Engineer: The target is a DksA/TraR C4-type zinc finger domain protein from Actinomycetota: MSDDVREVLLAKQREIASRAADMTAAPDSTGGISFGKRVGDGTSIAVERLTQVAAHQQLLQQAEEIERALVKLDEGTYGVCDACGADIPEGRLEIHPWAILCVPCASDD

The starting antibody Fv, numbered sequentially along each chain, is: VH: EVKLEESGGGLVQPGGSMKLSCVASRFTFSEYPMNWVRQSPEKGLEWVAQILSKQRGGATHYAESVKGRFTISRDDSKSSVYLQMNNLRAEDTGIYYCTGGPSLNWGQGTLVTVSA VL: DIVMTQAAPSVPVTPGESVSISCRSSKSLFIYNGKYLLYWFLQRPGQSPQLLIYRASKRDSGVPDRFSGSGSGTAFTLRISRVEAEDVGVYYCMQSYSARKTFGAGTKLELK

Structure prediction before any mutation:
Amino acid sequence: MSDDVREVLLAKQREIASRAADMTAAPDSTGGISFGKRVGDGTSIAVERLTQVAAHQQLLQQAEEIERALVKLDEGTYGVCDACGADIPEGRLEIHPWAILCVPCASDD
Amino acid sequence: EVKLEESGGGLVQPGGSMKLSCVASRFTFSEYPMNWVRQSPEKGLEWVAQILSKQRGGATHYAESVKGRFTISRDDSKSSVYLQMNNLRAEDTGIYYCTGGPSLNWGQGTLVTVSA
Amino acid sequence: DIVMTQAAPSVPVTPGESVSISCRSSKSLFIYNGKYLLYWFLQRPGQSPQLLIYRASKRDSGVPDRFSGSGSGTAFTLRISRVEAEDVGVYYCMQSYSARKTFGAGTKLELK
């Protein structure tokens, strides 16, 4: 009955975990020692790291939401807003099967 | 403003049956789960039962202490939720509230007394 | 079932003082993004419970800003600053993480 939704959620969970792991993997970008780092490189690296931290945190938040959606599926409350108890619109669930809040409650954040 | 009004409480003997009603107004009742919560001096506030919207399959959940004896149901055309209570025991005595809606609203409650 | 514990059955307070009421859950109430399905209700004498705080930290509409909620995981606190006579009553925490909701035993606020 909910097997299709569960499979979608599990597949998305694996995708998010893989992407998160790729972002935290330490790349072995060179076999040698970088000597004389450029000033522009240092600034560019700092900006790039802040962007990566924000992106990684967004993936972790999405993983949390998927995990909650799976719990609700097991409990029989999937599709009910965690904040206000209203139904989550079917259209929202079609686009974001992991949604745990209705649109108004999600916007409150 | 959202309004919830319970009715149907009263005095009943152990082993008896009783049906509570709750009428809701001023929100889209059919889109919300509804709950019954009871209150007694000995146990405080105790959640009793929940029914989800028809769109969510009308799934029901019960506290272990009432499972098999109580049945929650709803009639969206009357904006009403019901609690059928069978095989009542003294420990079922309390004020029964219906709760739900957009602000987790509570009715005034209806008193159920189970006494020989 | 998730057990909700309010260790203090009552808390005496002098008007104008601040108090904190504690609630602990037997399981984390975390859902995502720092949000927890923990609620605080006040039941004044002779009245039905009324919502004060939802999702651990958000005040319901019309609730004075001297009420605030905090906490995470399994430990939560309701803080009432500058307590007034109208704050007398019993405070309950409730979890809605599970469909099988549970309440704490309540903490009675007493003015003295």

How does it sit?

Analyst: All structures and outcomes here are computed, not measured. The heavy chain covers the target's V80–D87 loop. Light-chain CDR-L1 lies against helical E64, E65 and R68, while CDR-L3 reaches E75. This design is our first reference.

Engineer: What about heavy-chain R56Y with light-chain Y54F? CDR-H2's R56 rests on target G79 and V80; framework Y54 grazes D108.

Analyst: Predicted affinity is lower. Y56 reaches D87, I88 and L93 but leaves V80, and F54 brushes A83. Losing arginine's charge near an acidic surface may hurt.

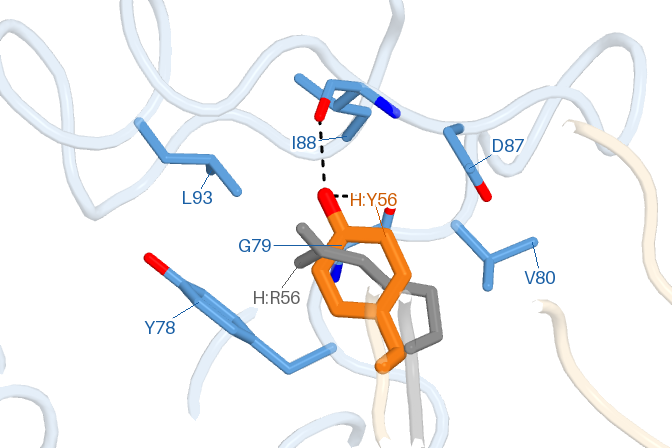
Heavy-chain R56Y near target G79, V80 and D87, with the old side chain gray, the new orange and target residues blue. In every panel, a dashed line is a polar contact in that particular model; a bond that most other predictions lack is treated as absent in the text.

Engineer: And light-chain F30H and K35I, in CDR-L1? F30 lies against target E64; K35 forms a salt bridge with D109.

Analyst: This mutant is a better predicted binder and becomes the reference. H30 only skims E64 and I35 skims L101, while heavy-chain Q55 gains D87. The salt bridge seems dispensable, but these contacts don't explain the gain.

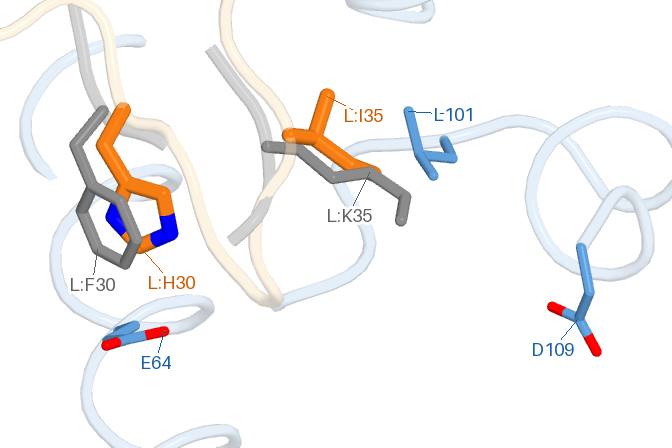
Light-chain K35I and F30H with target E64, L101 and D109.

Engineer: Heavy-chain L52, in CDR-H2, sits on target V80, and light-chain H30 skims E64. What do L52N and H30K do?

Analyst: They are predicted to be severely damaging. K30 gains a salt bridge with E64, but N52 hardly reaches G76 and V80. The lost hydrophobic contact probably outweighs the new charge pair.

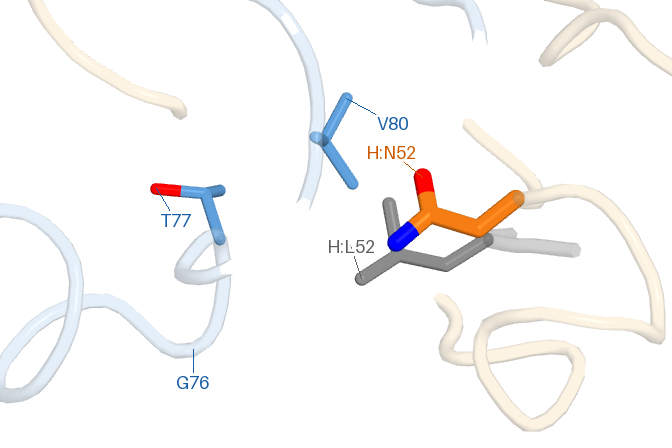
Heavy-chain L52N beside target G76, T77 and V80.

Engineer: How about light-chain Y32K and S98Y? Y32 contacts target E64, E65, I100 and L101; CDR-L3's S98 grazes E75.

Analyst: The pair is predicted to be tolerated, leaving the reference unchanged. K32 keeps I100 and L101 and forms a salt bridge with E65, while Y98 meets V71. Lysine's long, charged chain apparently substitutes for the ring.

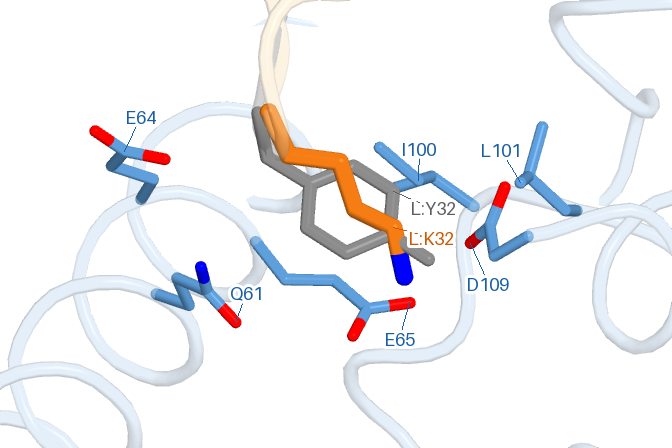
Light-chain Y32K among target E64, E65, I100 and L101.

Engineer: Light-chain H30S and K58N? H30 brushes target E64, and CDR-L2's K58 brushes D108 and D109.

Analyst: That is a poorer predicted binder. Neither replacement holds a steady contact. Even loose positive charge near those aspartates may help.

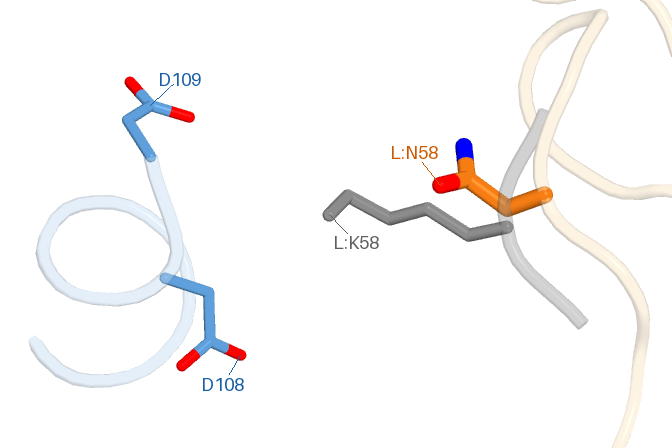
Light-chain K58N with target D108 and D109.

Engineer: Take heavy-chain R56F with light-chain R55M. In this reference, R56 hydrogen-bonds to the target's G79 and I88 backbone and pairs with E90. CDR-L2's R55 touches A83 and pairs with D108.

Analyst: Predicted affinity is much lower. F56 lies along Y78–V80 and D87, and M55 keeps A83, but both salt bridges and those hydrogen bonds vanish. Nonpolar packing seems a poor replacement.

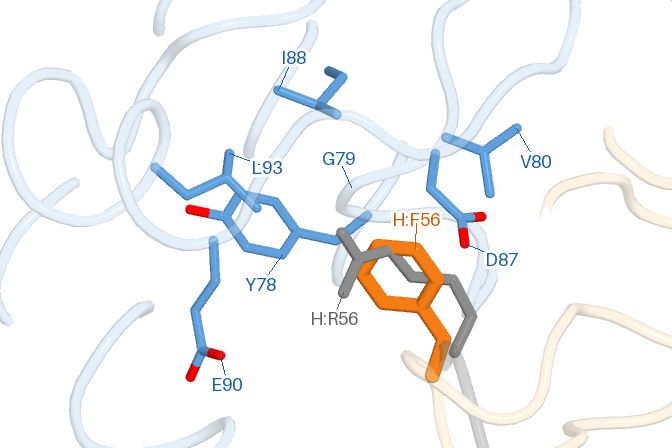
Heavy-chain R56F near target G79, V80, I88 and E90.

Engineer: What of heavy-chain L52G, where leucine covers target V80, and light-chain R55K, where arginine meets A83 and D108?

Analyst: Together they are predicted to be damaging. G52 has no lasting contact, and K55 trades the D108 salt bridge for a hydrogen bond to C105's backbone. Either loss could be responsible.

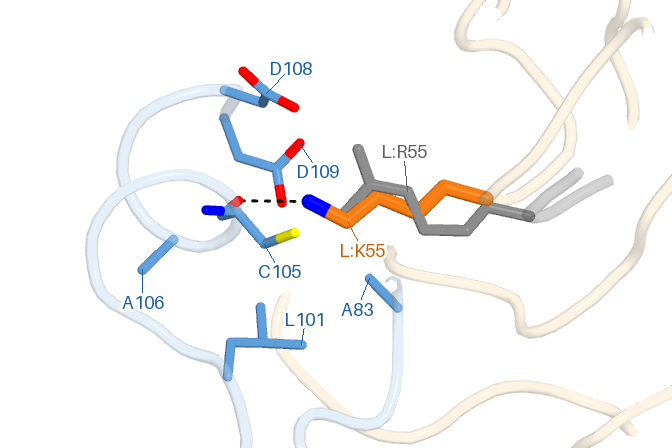
Light-chain R55K with target A83, C105 and D108.

Engineer: Light-chain S98Y and A99N? S98 grazes target E75; A99 rests against it and binds it through the backbone.

Analyst: Predicted affinity is essentially level, so the reference stays. Y98 leans on E75, while N99 touches T77 and keeps the backbone hydrogen bond, which may explain the tolerance.

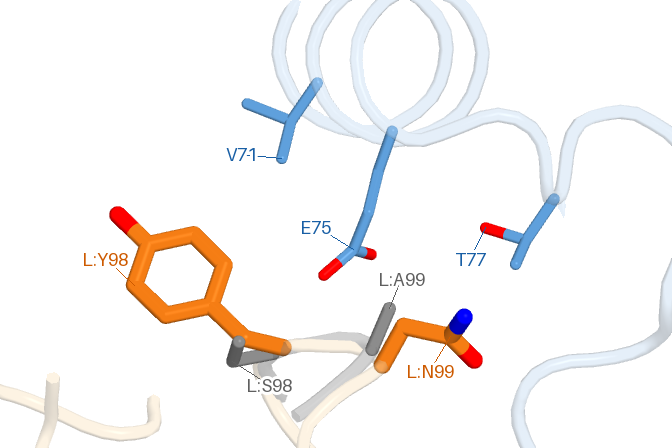
Light-chain A99N and S98Y around target V71, E75 and T77.

Engineer: Consider heavy-chain E31F and L52Q. CDR-H1's E31 shares a backbone hydrogen bond with target D87, and L52 covers V80.

Analyst: The mutant is a poorer predicted binder. F31 retains that bond, but Q52 only brushes G76, T77 and V80. Weakened V80 packing is again the likelier cause.

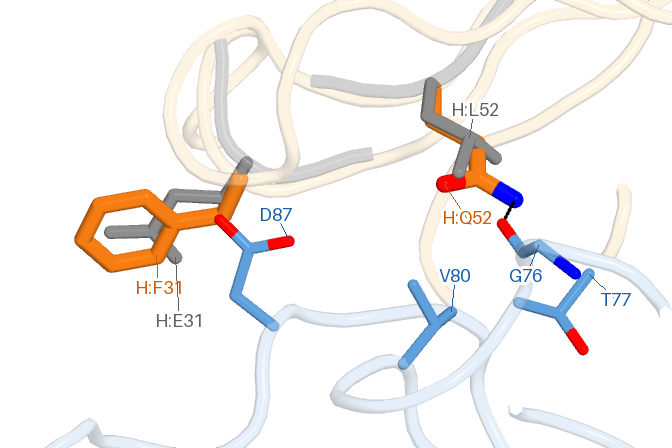
Heavy-chain E31F and L52Q with target T77, V80 and D87.

Engineer: Light-chain Y32D with S96T? Y32 spans target E64, E65, I100 and L101; CDR-L3's S96 just reaches R68.

Analyst: Here predicted affinity is far lower. T96 behaves like the serine, but D32 puts negative charge beside E64 and E65, suggesting repulsion.

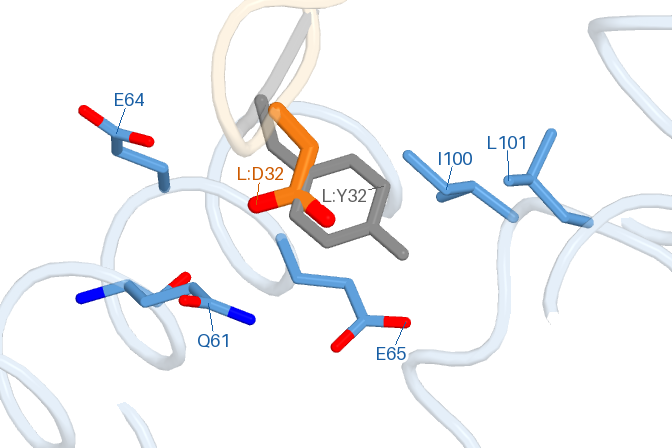
Light-chain Y32D near target E64, E65 and I100.

Engineer: And light-chain Y32D, at that same patch, with heavy-chain L52D, where leucine meets target V80?

Analyst: This is predicted to be heavily damaging. No reliable binding arrangement emerges, so contacts can't be read. Adding two carboxylates against an acidic target is a plausible cause.

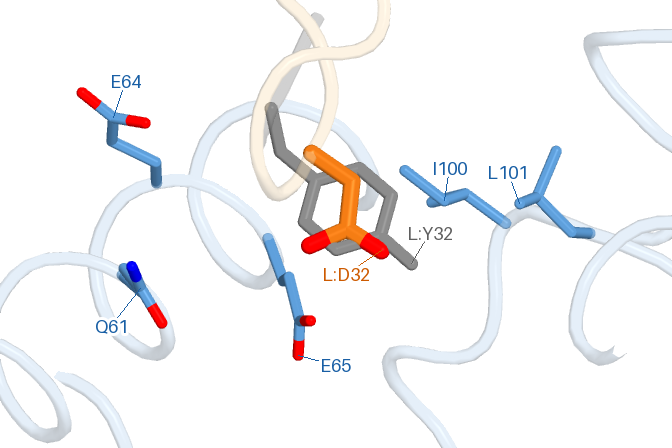
Light-chain Y32D with target Q61, E64 and E65.

Engineer: What about light-chain Y32W and N33F? Y32 covers the target's E64, E65, I100 and L101; N33 makes a backbone hydrogen bond with E64.

Analyst: They give a poorer predicted binder. W32 keeps the same partners, while F33 touches Q61 and loses the hydrogen bond. Two bulky rings may distort this loop.

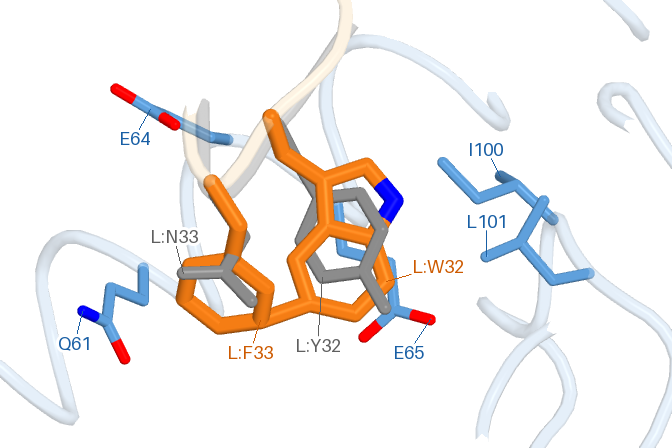
Light-chain Y32W and N33F beside target Q61, E64 and I100.

Engineer: Heavy-chain G101L and light-chain L37F? CDR-H3's G101 grazes target C84, and CDR-L1's L37 sits on D82.

Analyst: Predicted affinity is sharply lower. F37 keeps D82, L101 brushes C84 and G85, and heavy-chain P102 and S103 gain C84. However, heavy-chain Y32, Q55 and R56 lose G85, D87 and V80 respectively. The added bulk may displace the heavy chain.

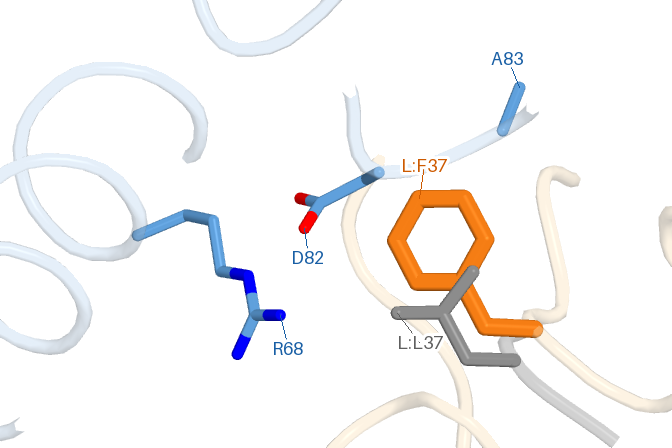
Light-chain L37F with target R68, D82 and A83.

Engineer: How do heavy-chain P102K and light-chain Y32S fare? CDR-H3's P102 has no steady contact; Y32 lies across target E64, E65, I100 and L101.

Analyst: They are predicted to be advantageous, making a new reference. K102 grazes C84, and S32 only brushes Q61, E64, E65 and I100. The ring seems unnecessary, and added positive charge may help, but neither edit can be credited alone.

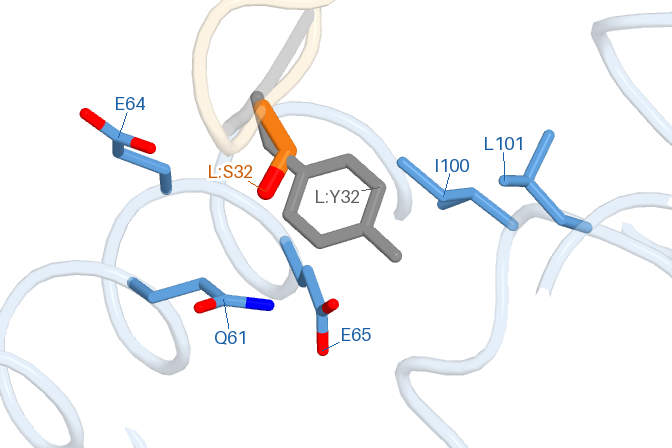
Light-chain Y32S among target Q61, E64, E65 and I100.

Engineer: Heavy-chain P33L and L104F? CDR-H1's P33 rests on target G85; CDR-H3's L104 makes no regular contact.

Analyst: Predicted affinity is higher, and both edits are kept. L33 adds a backbone hydrogen bond to G85, plausibly because leucine has the amide hydrogen proline lacks. Heavy-chain Y32 gains C84. F104 stays off the target, so any contribution is probably indirect.

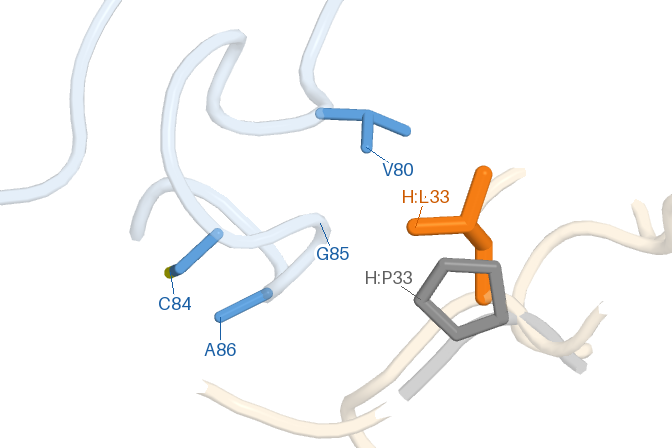
Heavy-chain P33L with target V80, C84, G85 and A86.

Engineer: Which design is best overall?

Analyst: That one, a far better predicted binder than the start, with a confidently modelled interface. It carries heavy-chain P33L, P102K and L104F, and light-chain F30H, Y32S and K35I: VH: EVKLEESGGGLVQPGGSMKLSCVASRFTFSEYLMNWVRQSPEKGLEWVAQILSKQRGGATHYAESVKGRFTISRDDSKSSVYLQMNNLRAEDTGIYYCTGGKSFNWGQGTLVTVSA VL: DIVMTQAAPSVPVTPGESVSISCRSSKSLHISNGIYLLYWFLQRPGQSPQLLIYRASKRDSGVPDRFSGSGSGTAFTLRISRVEAEDVGVYYCMQSYSARKTFGAGTKLELK

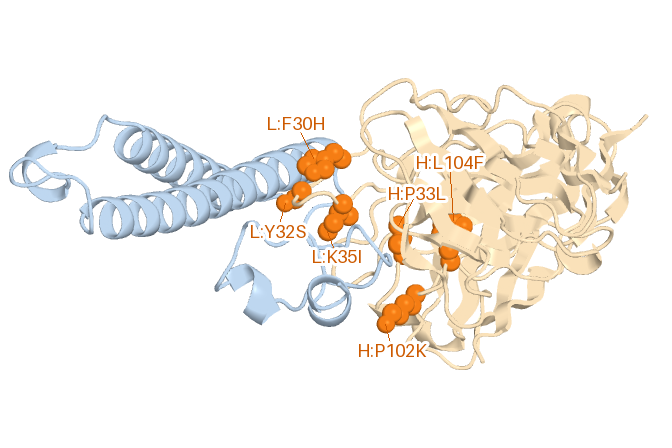
The final complex, target pale blue and binder pale orange, with changed side chains as orange spheres.

Engineer: What does this target want?

Analyst: Edits came in pairs, so single-position lessons are inferences. On the heavy chain, the predictions favor hydrophobic L52 against target V80, R56 hydrogen-bonding to the G79 and I88 backbone, and backbone bonds from positions 31 and 33 to D87 and G85.

On the light chain, they favor keeping R55 near the target's C-terminal end, N33 at E64, and CDR-L3's backbone bonds to R68 and E75. Position 32 accepts serine, lysine or tyrosine, and positions 98 and 99 tolerate larger residues.

They disfavor negative charge facing target E64 and E65, polar residues or glycine at heavy-chain 52, aromatics at heavy-chain 56, and combined extra bulk at light-chain 32 and 33, or at heavy-chain 101 and light-chain 37.